The target was a Big-1 domain-containing protein from Gammaproteobacteria.

Target sequence: MLVFKVLNADGSPVKKAKVTVAVTNGGTATALTDRSGFVSSPITGGSHGKVIVNGTEAYEGSLVDLDEVILTA

Starting binder: MSKEILKLVGKKALKYLKAFEEMSKNMEDQIMEIEYPDPKNGVTIKVTFIKTEDGEEKMSASVRFKDGSEETLSEKELMALIEEAKNQ

Predicted complex (target, then binder):
Amino acid sequence: MLVFKVLNADGSPVKKAKVTVAVTNGGTATALTDRSGFVSSPITGGSHGKVIVNGTEAYEGSLVDLDEVILTA
Amino acid sequence: MSKEILKLVGKKALKYLKAFEEMSKNMEDQIMEIEYPDPKNGVTIKVTFIKTEDGEEKMSASVRFKDGSEETLSEKELMALIEEAKNQ
Repeated sequence: MLVFKVLNADGSPVKKAKVTVAVTNGGTATALTDRSGFVSSPITGGSHGKVIVNGTEAYEGSLVDLDEVILTA
Repeated sequence: MSKEILKLVGKKALKYLKAFEEMSKNMEDQIMEIEYPDPKNGVTIKVTFIKTEDGEEKMSASVRFKDGSEETLSEKELMALIEEAKNQ
């Protein structure tokens, strides 16, 4: 289970956002962030992939130990 | 749709259902949608779970084949496959 927080550039949590984790050469999982900005994905960690927030790519890189994804303004 | 693919759908749906239940414990609503590619059988399995604010829960699954065709499982069919997977 991959768990991370989605934050706005000002550090505030992004709530109820549709977040997709797409694993390189693997599957995808989509879920909504909670009131604190946390989202969980059942995709196993230790892979490379993308995080897409509300249809916009917000991160690409290692999914190992990913704790936060910060949206750019 | 082959028995092998249906058993895989049940196993994956059971695994994802457990994750969905854990993730949705403290939320009024949630949606989880997973696409799992299975190159061995040449298919992509899609599973969706929804929890609404009034506590209604829904699930569905579909299988996309190499030729682009897609077969959808009813909620009843999917629930039966999940129950079979619990007994494996």

All the structures and effects described here were predicted by computer and judged at the binding interface, not measured.

We began with Ile34 to Ala, in the binder's first strand, where the isoleucine rested against the target's Ala29. Given this substitution, the model expected diminished binding. The alanine still reached Ala29, and the binder's Ala19 picked up the target's Pro42. A lone methyl group probably filled the space less well, and alanine also favors strands less than isoleucine does.

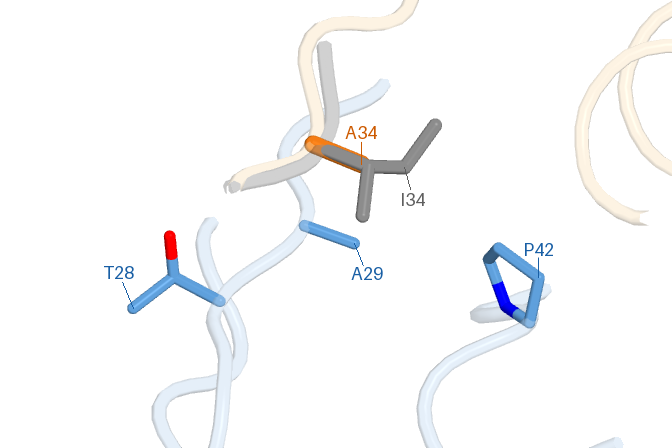
Ile34 to Ala is shown with target Thr28, Ala29 and Pro42, with the old side chain gray, the new one orange and target residues blue, as in every close-up. Throughout, dashed lines are the polar contacts of just the one model drawn; only those that persist from model to model count as bonds in the text.

The next round combined Gln30 to Ile with Glu35 to Arg, in the same strand. Gln30 lay against the target's Leu32 and hydrogen bonded to its backbone, while Glu35 paired backbone to backbone with the target's Thr28. The predicted outcome for engagement of the target was a large loss. The binder could no longer be placed reliably. Isoleucine has no side-chain hydrogen bonding group, which may have mattered, but the two effects could not be separated.

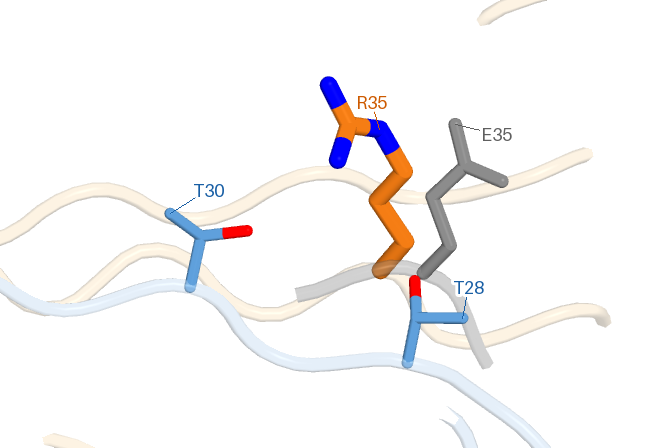
Glu35 to Arg is shown with target Thr28 and Thr30.

We then moved to the first helix for Tyr16 to Glu, where the ring leaned on the target's Pro42. Swapped into the running best, this change impaired predicted binding. Glutamate only grazed Pro42, and although the binder's Ile34 gained that contact, its Met23 lost the target's Ala31. Aromatic rings stack well against proline, and a carboxylate was presumably a poor stand-in.

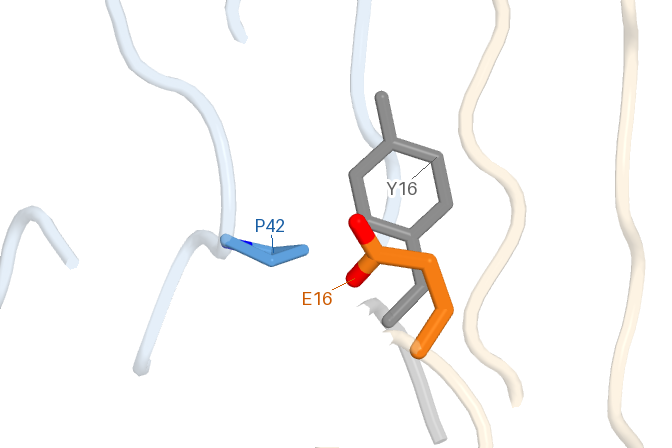
Tyr16 to Glu is shown with target Pro42.

Next came Gln30 to Met alone, replacing the residue that touched and hydrogen bonded to the target's Leu32. With this substitution, the binder was predicted to bind much worse. No dependable bound arrangement emerged. Methionine is similar in length to glutamine but lacks the amide, suggesting that the polar tip mattered.

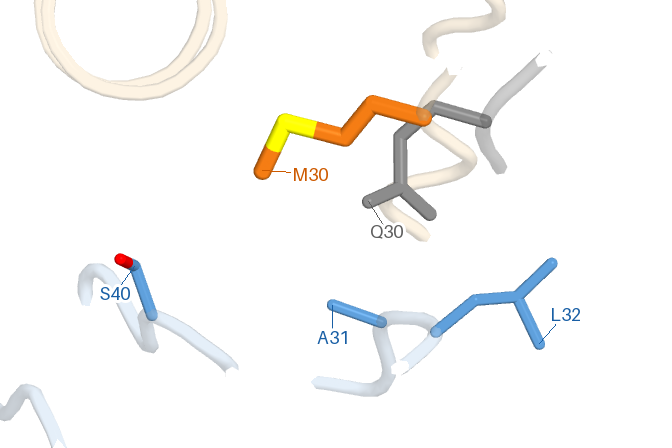
Gln30 to Met is shown with target Ala31, Leu32 and Ser40.

The following round paired Ala19 to His with Glu35 to Thr. The helical alanine just brushed the target's Met1 and Pro42, and Glu35 made its backbone bond to Thr28. Given both substitutions, the model expected improved binding, and this became the running best. His19 settled against the target's Met1, Ser40, Ser41 and Pro42, hydrogen bonding to Ser40. Thr35 kept the backbone pairing and added a hydrogen bond to Thr28. Histidine seemed to fill spare room, and threonine suits a strand, so either or both could have helped.

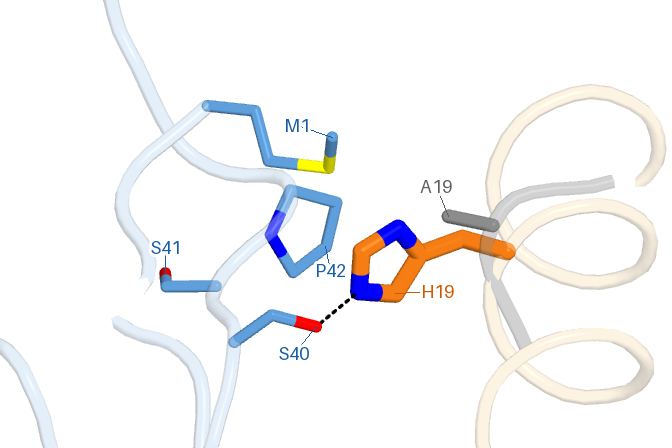
Ala19 to His is shown with target Met1, Ser40, Ser41 and Pro42.

In the binder's second strand we came to Lys46 to Arg, where the lysine had no lasting contact with the target. The predicted outcome was essentially no change, and Lys46 stayed. Arginine made no lasting contact either, so this probably just exchanged one positive charge for another away from the interface.

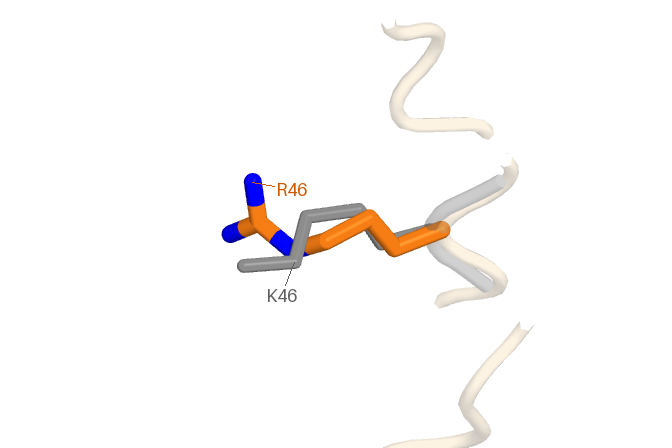
Lys46 to Arg is shown, with no target residue near enough to draw.

Then came Met23 to Ser with Ile34 to Met. On the target, the helical Met23 touched Ala31 and Ser40, and Ile34 now touched Ala29 and Ile43. Swapped into the running best, the pair severely impaired predicted binding. Ser23 hardly reached Ser40, while Met34 met Ala29 and Pro42. The binder's Met32 gained Ala31, but Tyr16 lost Pro42 and His19 lost its hydrogen bond. The helix appeared to sit less snugly, though either substitution could have been responsible.

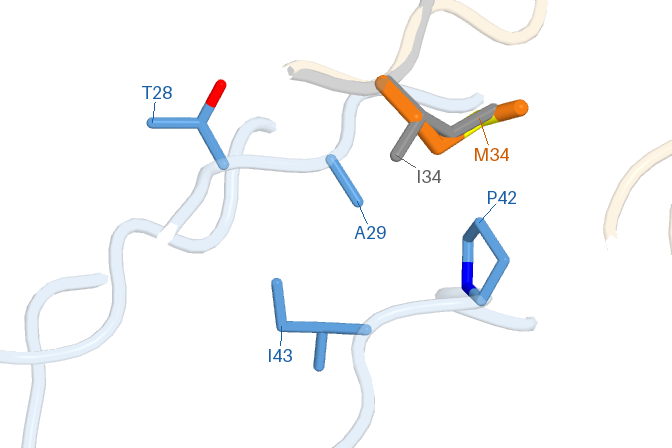
Ile34 to Met is shown with target Thr28, Ala29, Pro42 and Ile43.

Another round joined Ile34 to Trp with Thr35 to Gln. Ile34 lay against the target's Ala29 and Ile43, and Thr35 held Thr28 through backbone pairing and a further hydrogen bond. With these substitutions, the binder was expected to bind far worse. Trp34 kept only Ala29, Gln35 kept only the backbone pairing, and the target's Ala31 passed from the binder's Met23 to its Met32. Tryptophan's bulk, the missing hydrogen bond or both may have been the cause.

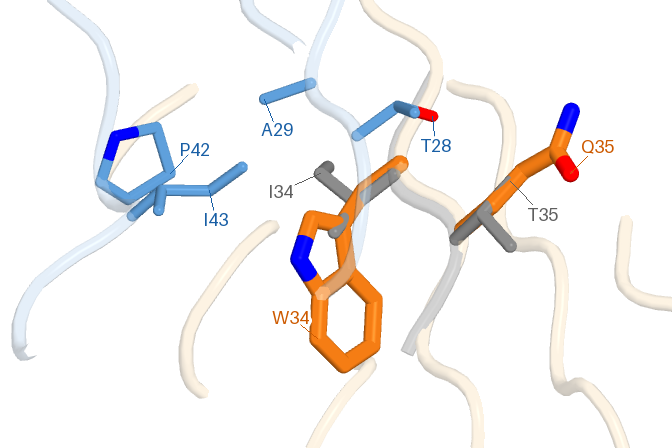
Ile34 to Trp and Thr35 to Gln are shown with target Thr28, Ala29, Pro42 and Ile43.

We returned to Gln30 to Met, now with His19 and Thr35 present, and with the glutamine still bonded to the backbone of the target's Leu32. Given this substitution, the model expected greatly diminished binding. Once more it could not settle on a placement, so the added contacts elsewhere apparently could not make up for the amide.

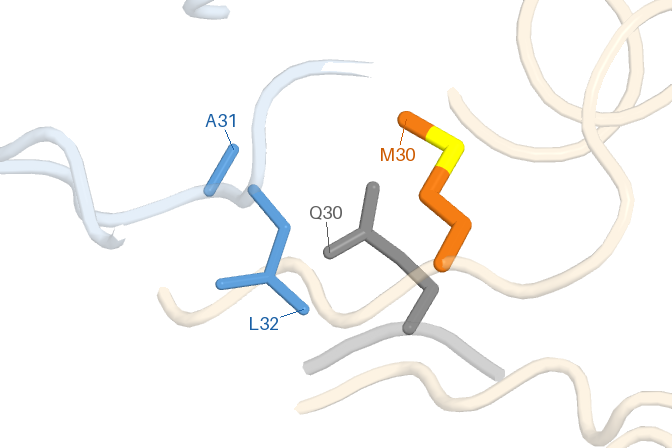
Gln30 to Met is shown with target Ala31 and Leu32.

Next was Ile34 to Val, at the residue touching the target's Ala29 and Ile43. The predicted outcome for engagement was an improvement, and Val34 joined the running best. Valine made only glancing contact with the target's Thr28, Ala29, Pro42 and Ile43, so contacts alone did not explain the gain. Perhaps it kept the strand-favoring branch that alanine lacked while taking less room than isoleucine.

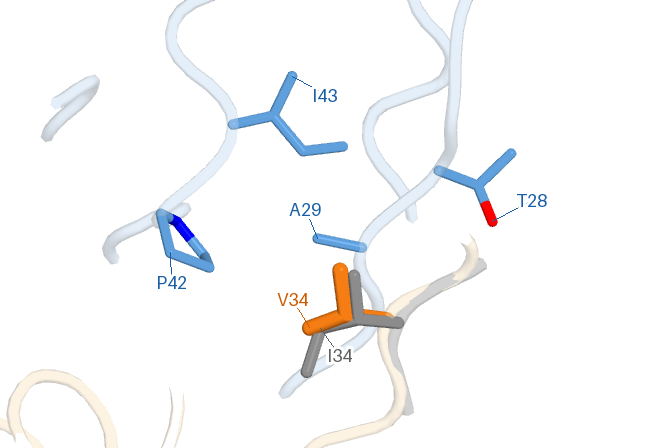
Ile34 to Val is shown with target Thr28, Ala29, Pro42 and Ile43.

We then had Met27 to Arg with Glu33 to Lys. Met27, in a loop, rested on the target's Asp34, and Glu33 paired its backbone with the target's Thr30. Swapped into the running best, these changes sharply impaired predicted binding. Arg27 found no stable partner, Lys33 kept the backbone bond, and the binder's Glu28 gained contact and a salt bridge with the target's Arg35. The lost methionine contact may have hurt, as may the added positive charge, since the target presents Lys16 and Arg35 in this region.

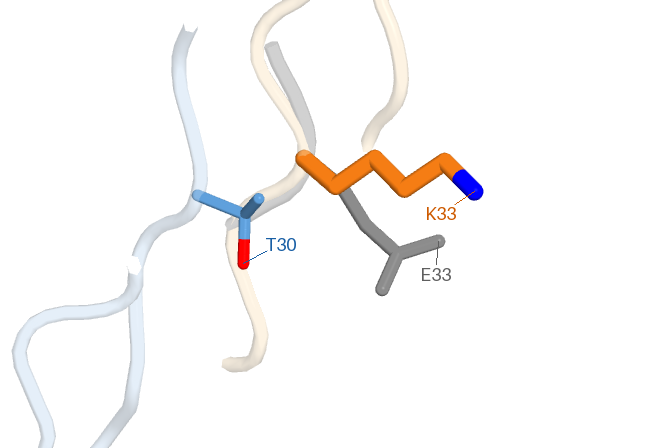
Glu33 to Lys is shown with target Thr30.

Back in the helix, His19 to Phe came with Met23 to Phe. His19 touched the target's Met1 and Ser40 through Pro42, hydrogen bonding to Ser40, while Met23 touched Ala31. Given these rings, the binder would likely have bound much worse. Phe19 kept the same neighbors without the hydrogen bond, and Phe23 reached the target's Ala31, Val39 and Ser40. Broader contact was not enough, perhaps because of the missing bond or crowding by a rigid ring.

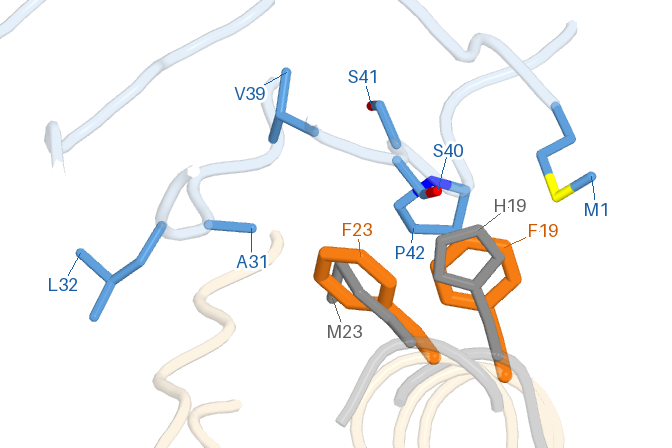
His19 to Phe and Met23 to Phe are shown with target Met1, Ala31, Leu32, Val39, Ser40, Ser41 and Pro42.

The next round combined Ile31 to Met with Glu56 to Thr. Ile31, in the first strand, lay against the target's Leu32, while Glu56, in the third, had no lasting target contact. Given the pair, the model expected improved binding, and both were carried forward. Met31 spread across the target's Thr30, Ala31 and Leu32, whereas Thr56 stayed clear of the interface. The flexible methionine may have fitted better, but an indirect effect of threonine on the binder's own sheet remained possible.

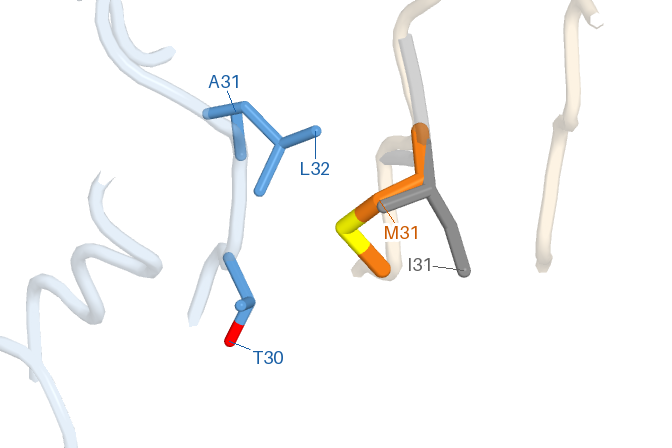
Ile31 to Met is shown with target Thr30, Ala31 and Leu32.

After that came Glu33 to Gln with Glu53 to Thr. Glu33 paired with the backbone of the target's Thr30, and Glu53, in a loop, just skimmed the target's Lys16. The predicted outcome for engagement was a loss. Gln33 preserved the pairing, while Thr53 had no persistent contact. Each substitution removed a negative charge, which may have weakened the attraction to Lys16.

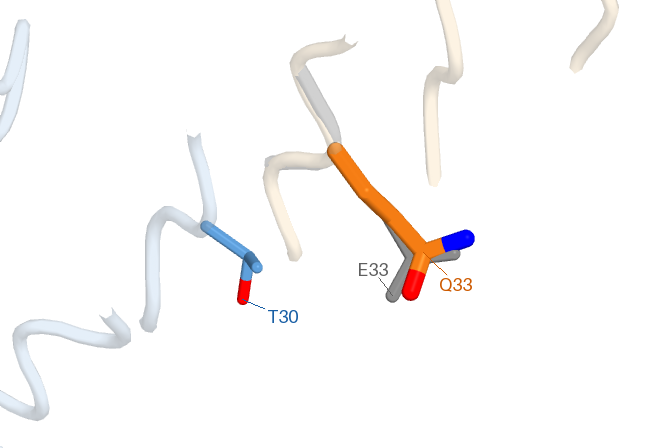
Glu33 to Gln is shown with target Thr30.

We next had Met31 to Arg, where methionine covered the target's Thr30, Ala31 and Leu32. Swapped into the running best, this change left predicted binding about the same, so Met31 remained. Arginine touched only Leu32, while the binder's Met23 gained Ser40 and its Met32 gained Ala31. Arginine's long stem may have served in methionine's place, which cautioned against crediting the earlier gain to methionine's wider contacts.

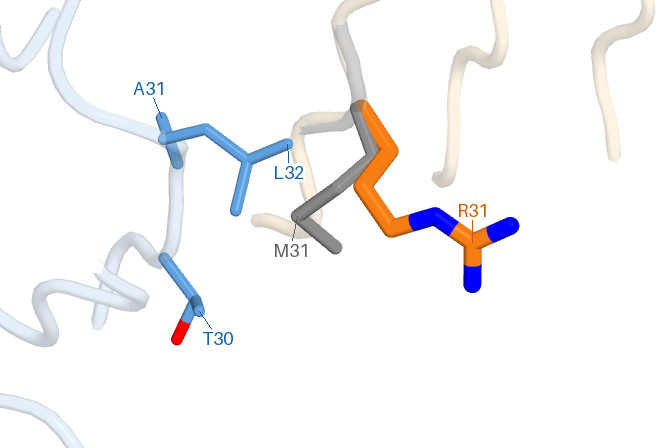
Met31 to Arg is shown with target Thr30, Ala31 and Leu32.

Then Gln30 to Tyr was paired with Glu33 to Gln, at the residues hydrogen bonded to the backbones of the target's Leu32 and Thr30, respectively. With these substitutions, the binder was predicted to bind far worse. Tyr30 touched Leu32 without the hydrogen bond, and Gln33 kept its pairing. The binder's Met23 gained Ser40, but His19 lost Ser40, hydrogen bond included, along with Ser41. Losing the amide at position 30 was a plausible cause, although this round did not isolate it.

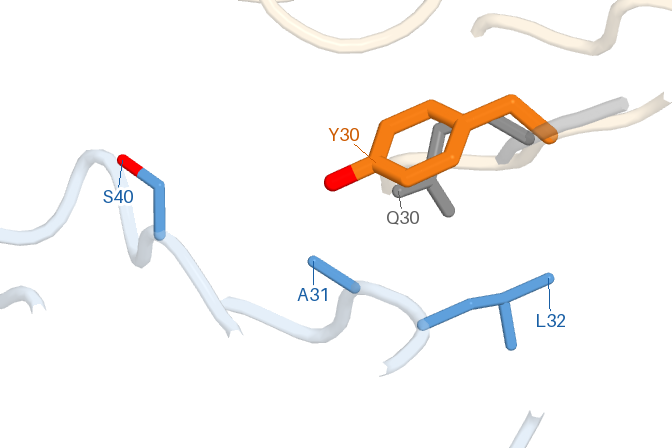
Gln30 to Tyr is shown with target Ala31, Leu32 and Ser40.

We also saw Gln30 to His alone, again replacing the hydrogen bonding partner of the target's Leu32. Given this substitution, the model expected greatly diminished binding. His30 touched the target's Ala31 and Leu32 but made no hydrogen bond, and the binder's Met23 lost Ala31. Polarity alone seemed insufficient, and glutamine's reach and geometry probably mattered too.

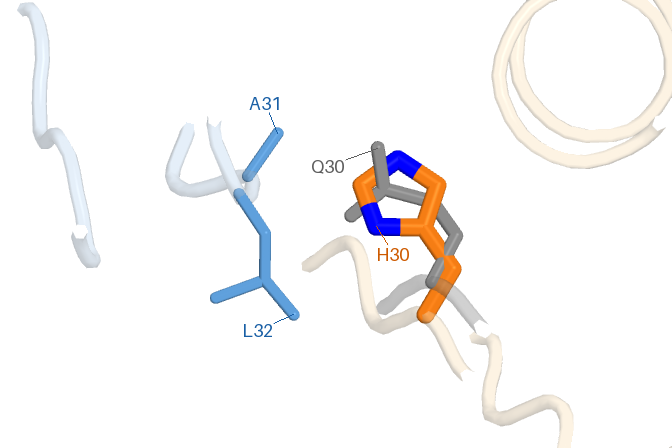
Gln30 to His is shown with target Ala31 and Leu32.

The best design overall therefore carried Ala19 to His, Ile31 to Met, Ile34 to Val, Glu35 to Thr and Glu56 to Thr. It had a confidently modelled interface and was predicted to bind far better than the starting binder.

Final binder: MSKEILKLVGKKALKYLKHFEEMSKNMEDQMMEVTYPDPKNGVTIKVTFIKTEDGTEKMSASVRFKDGSEETLSEKELMALIEEAKNQ

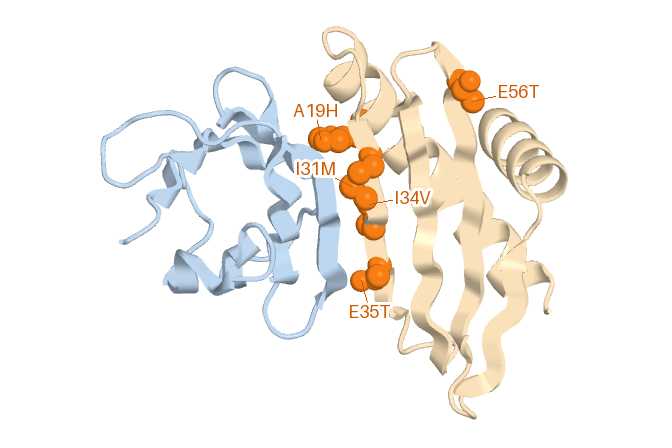
The whole final complex is shown with the target pale blue, the binder pale orange and the side chains that differ from the start as orange spheres.

So what did this target want? The predictions favored a binder strand running along the target from Gly26 to Leu32, with backbone pairing at binder positions 33 and 35 and Pro37 against Gly26 and Gly27. They most consistently favored Gln30, hydrogen bonded to the backbone of the target's Leu32. They also favored a small branched side chain at 34, with valine best, and threonine at 35 facing Thr28. Position 31 accepted long, flexible methionine or arginine.

Around the target's Pro42, the favored designs held an aromatic Tyr16, a nonpolar Met32 and a His19 able to hydrogen bond to Ser40. They kept Met23 against the target's Ala31, Met27 against Asp34, and Asp29 in a salt bridge with Lys16, although positions 29, 32 and 37 were never varied.

The predictions argued against replacing Gln30, putting glutamate at 16 or shrinking 34 to alanine. Less certainly, because these came in pairs, they disfavored bulk at 34, phenylalanine at 19, replacing Met23, Met27 or Thr35, and removing the negative charges at 33 and 53.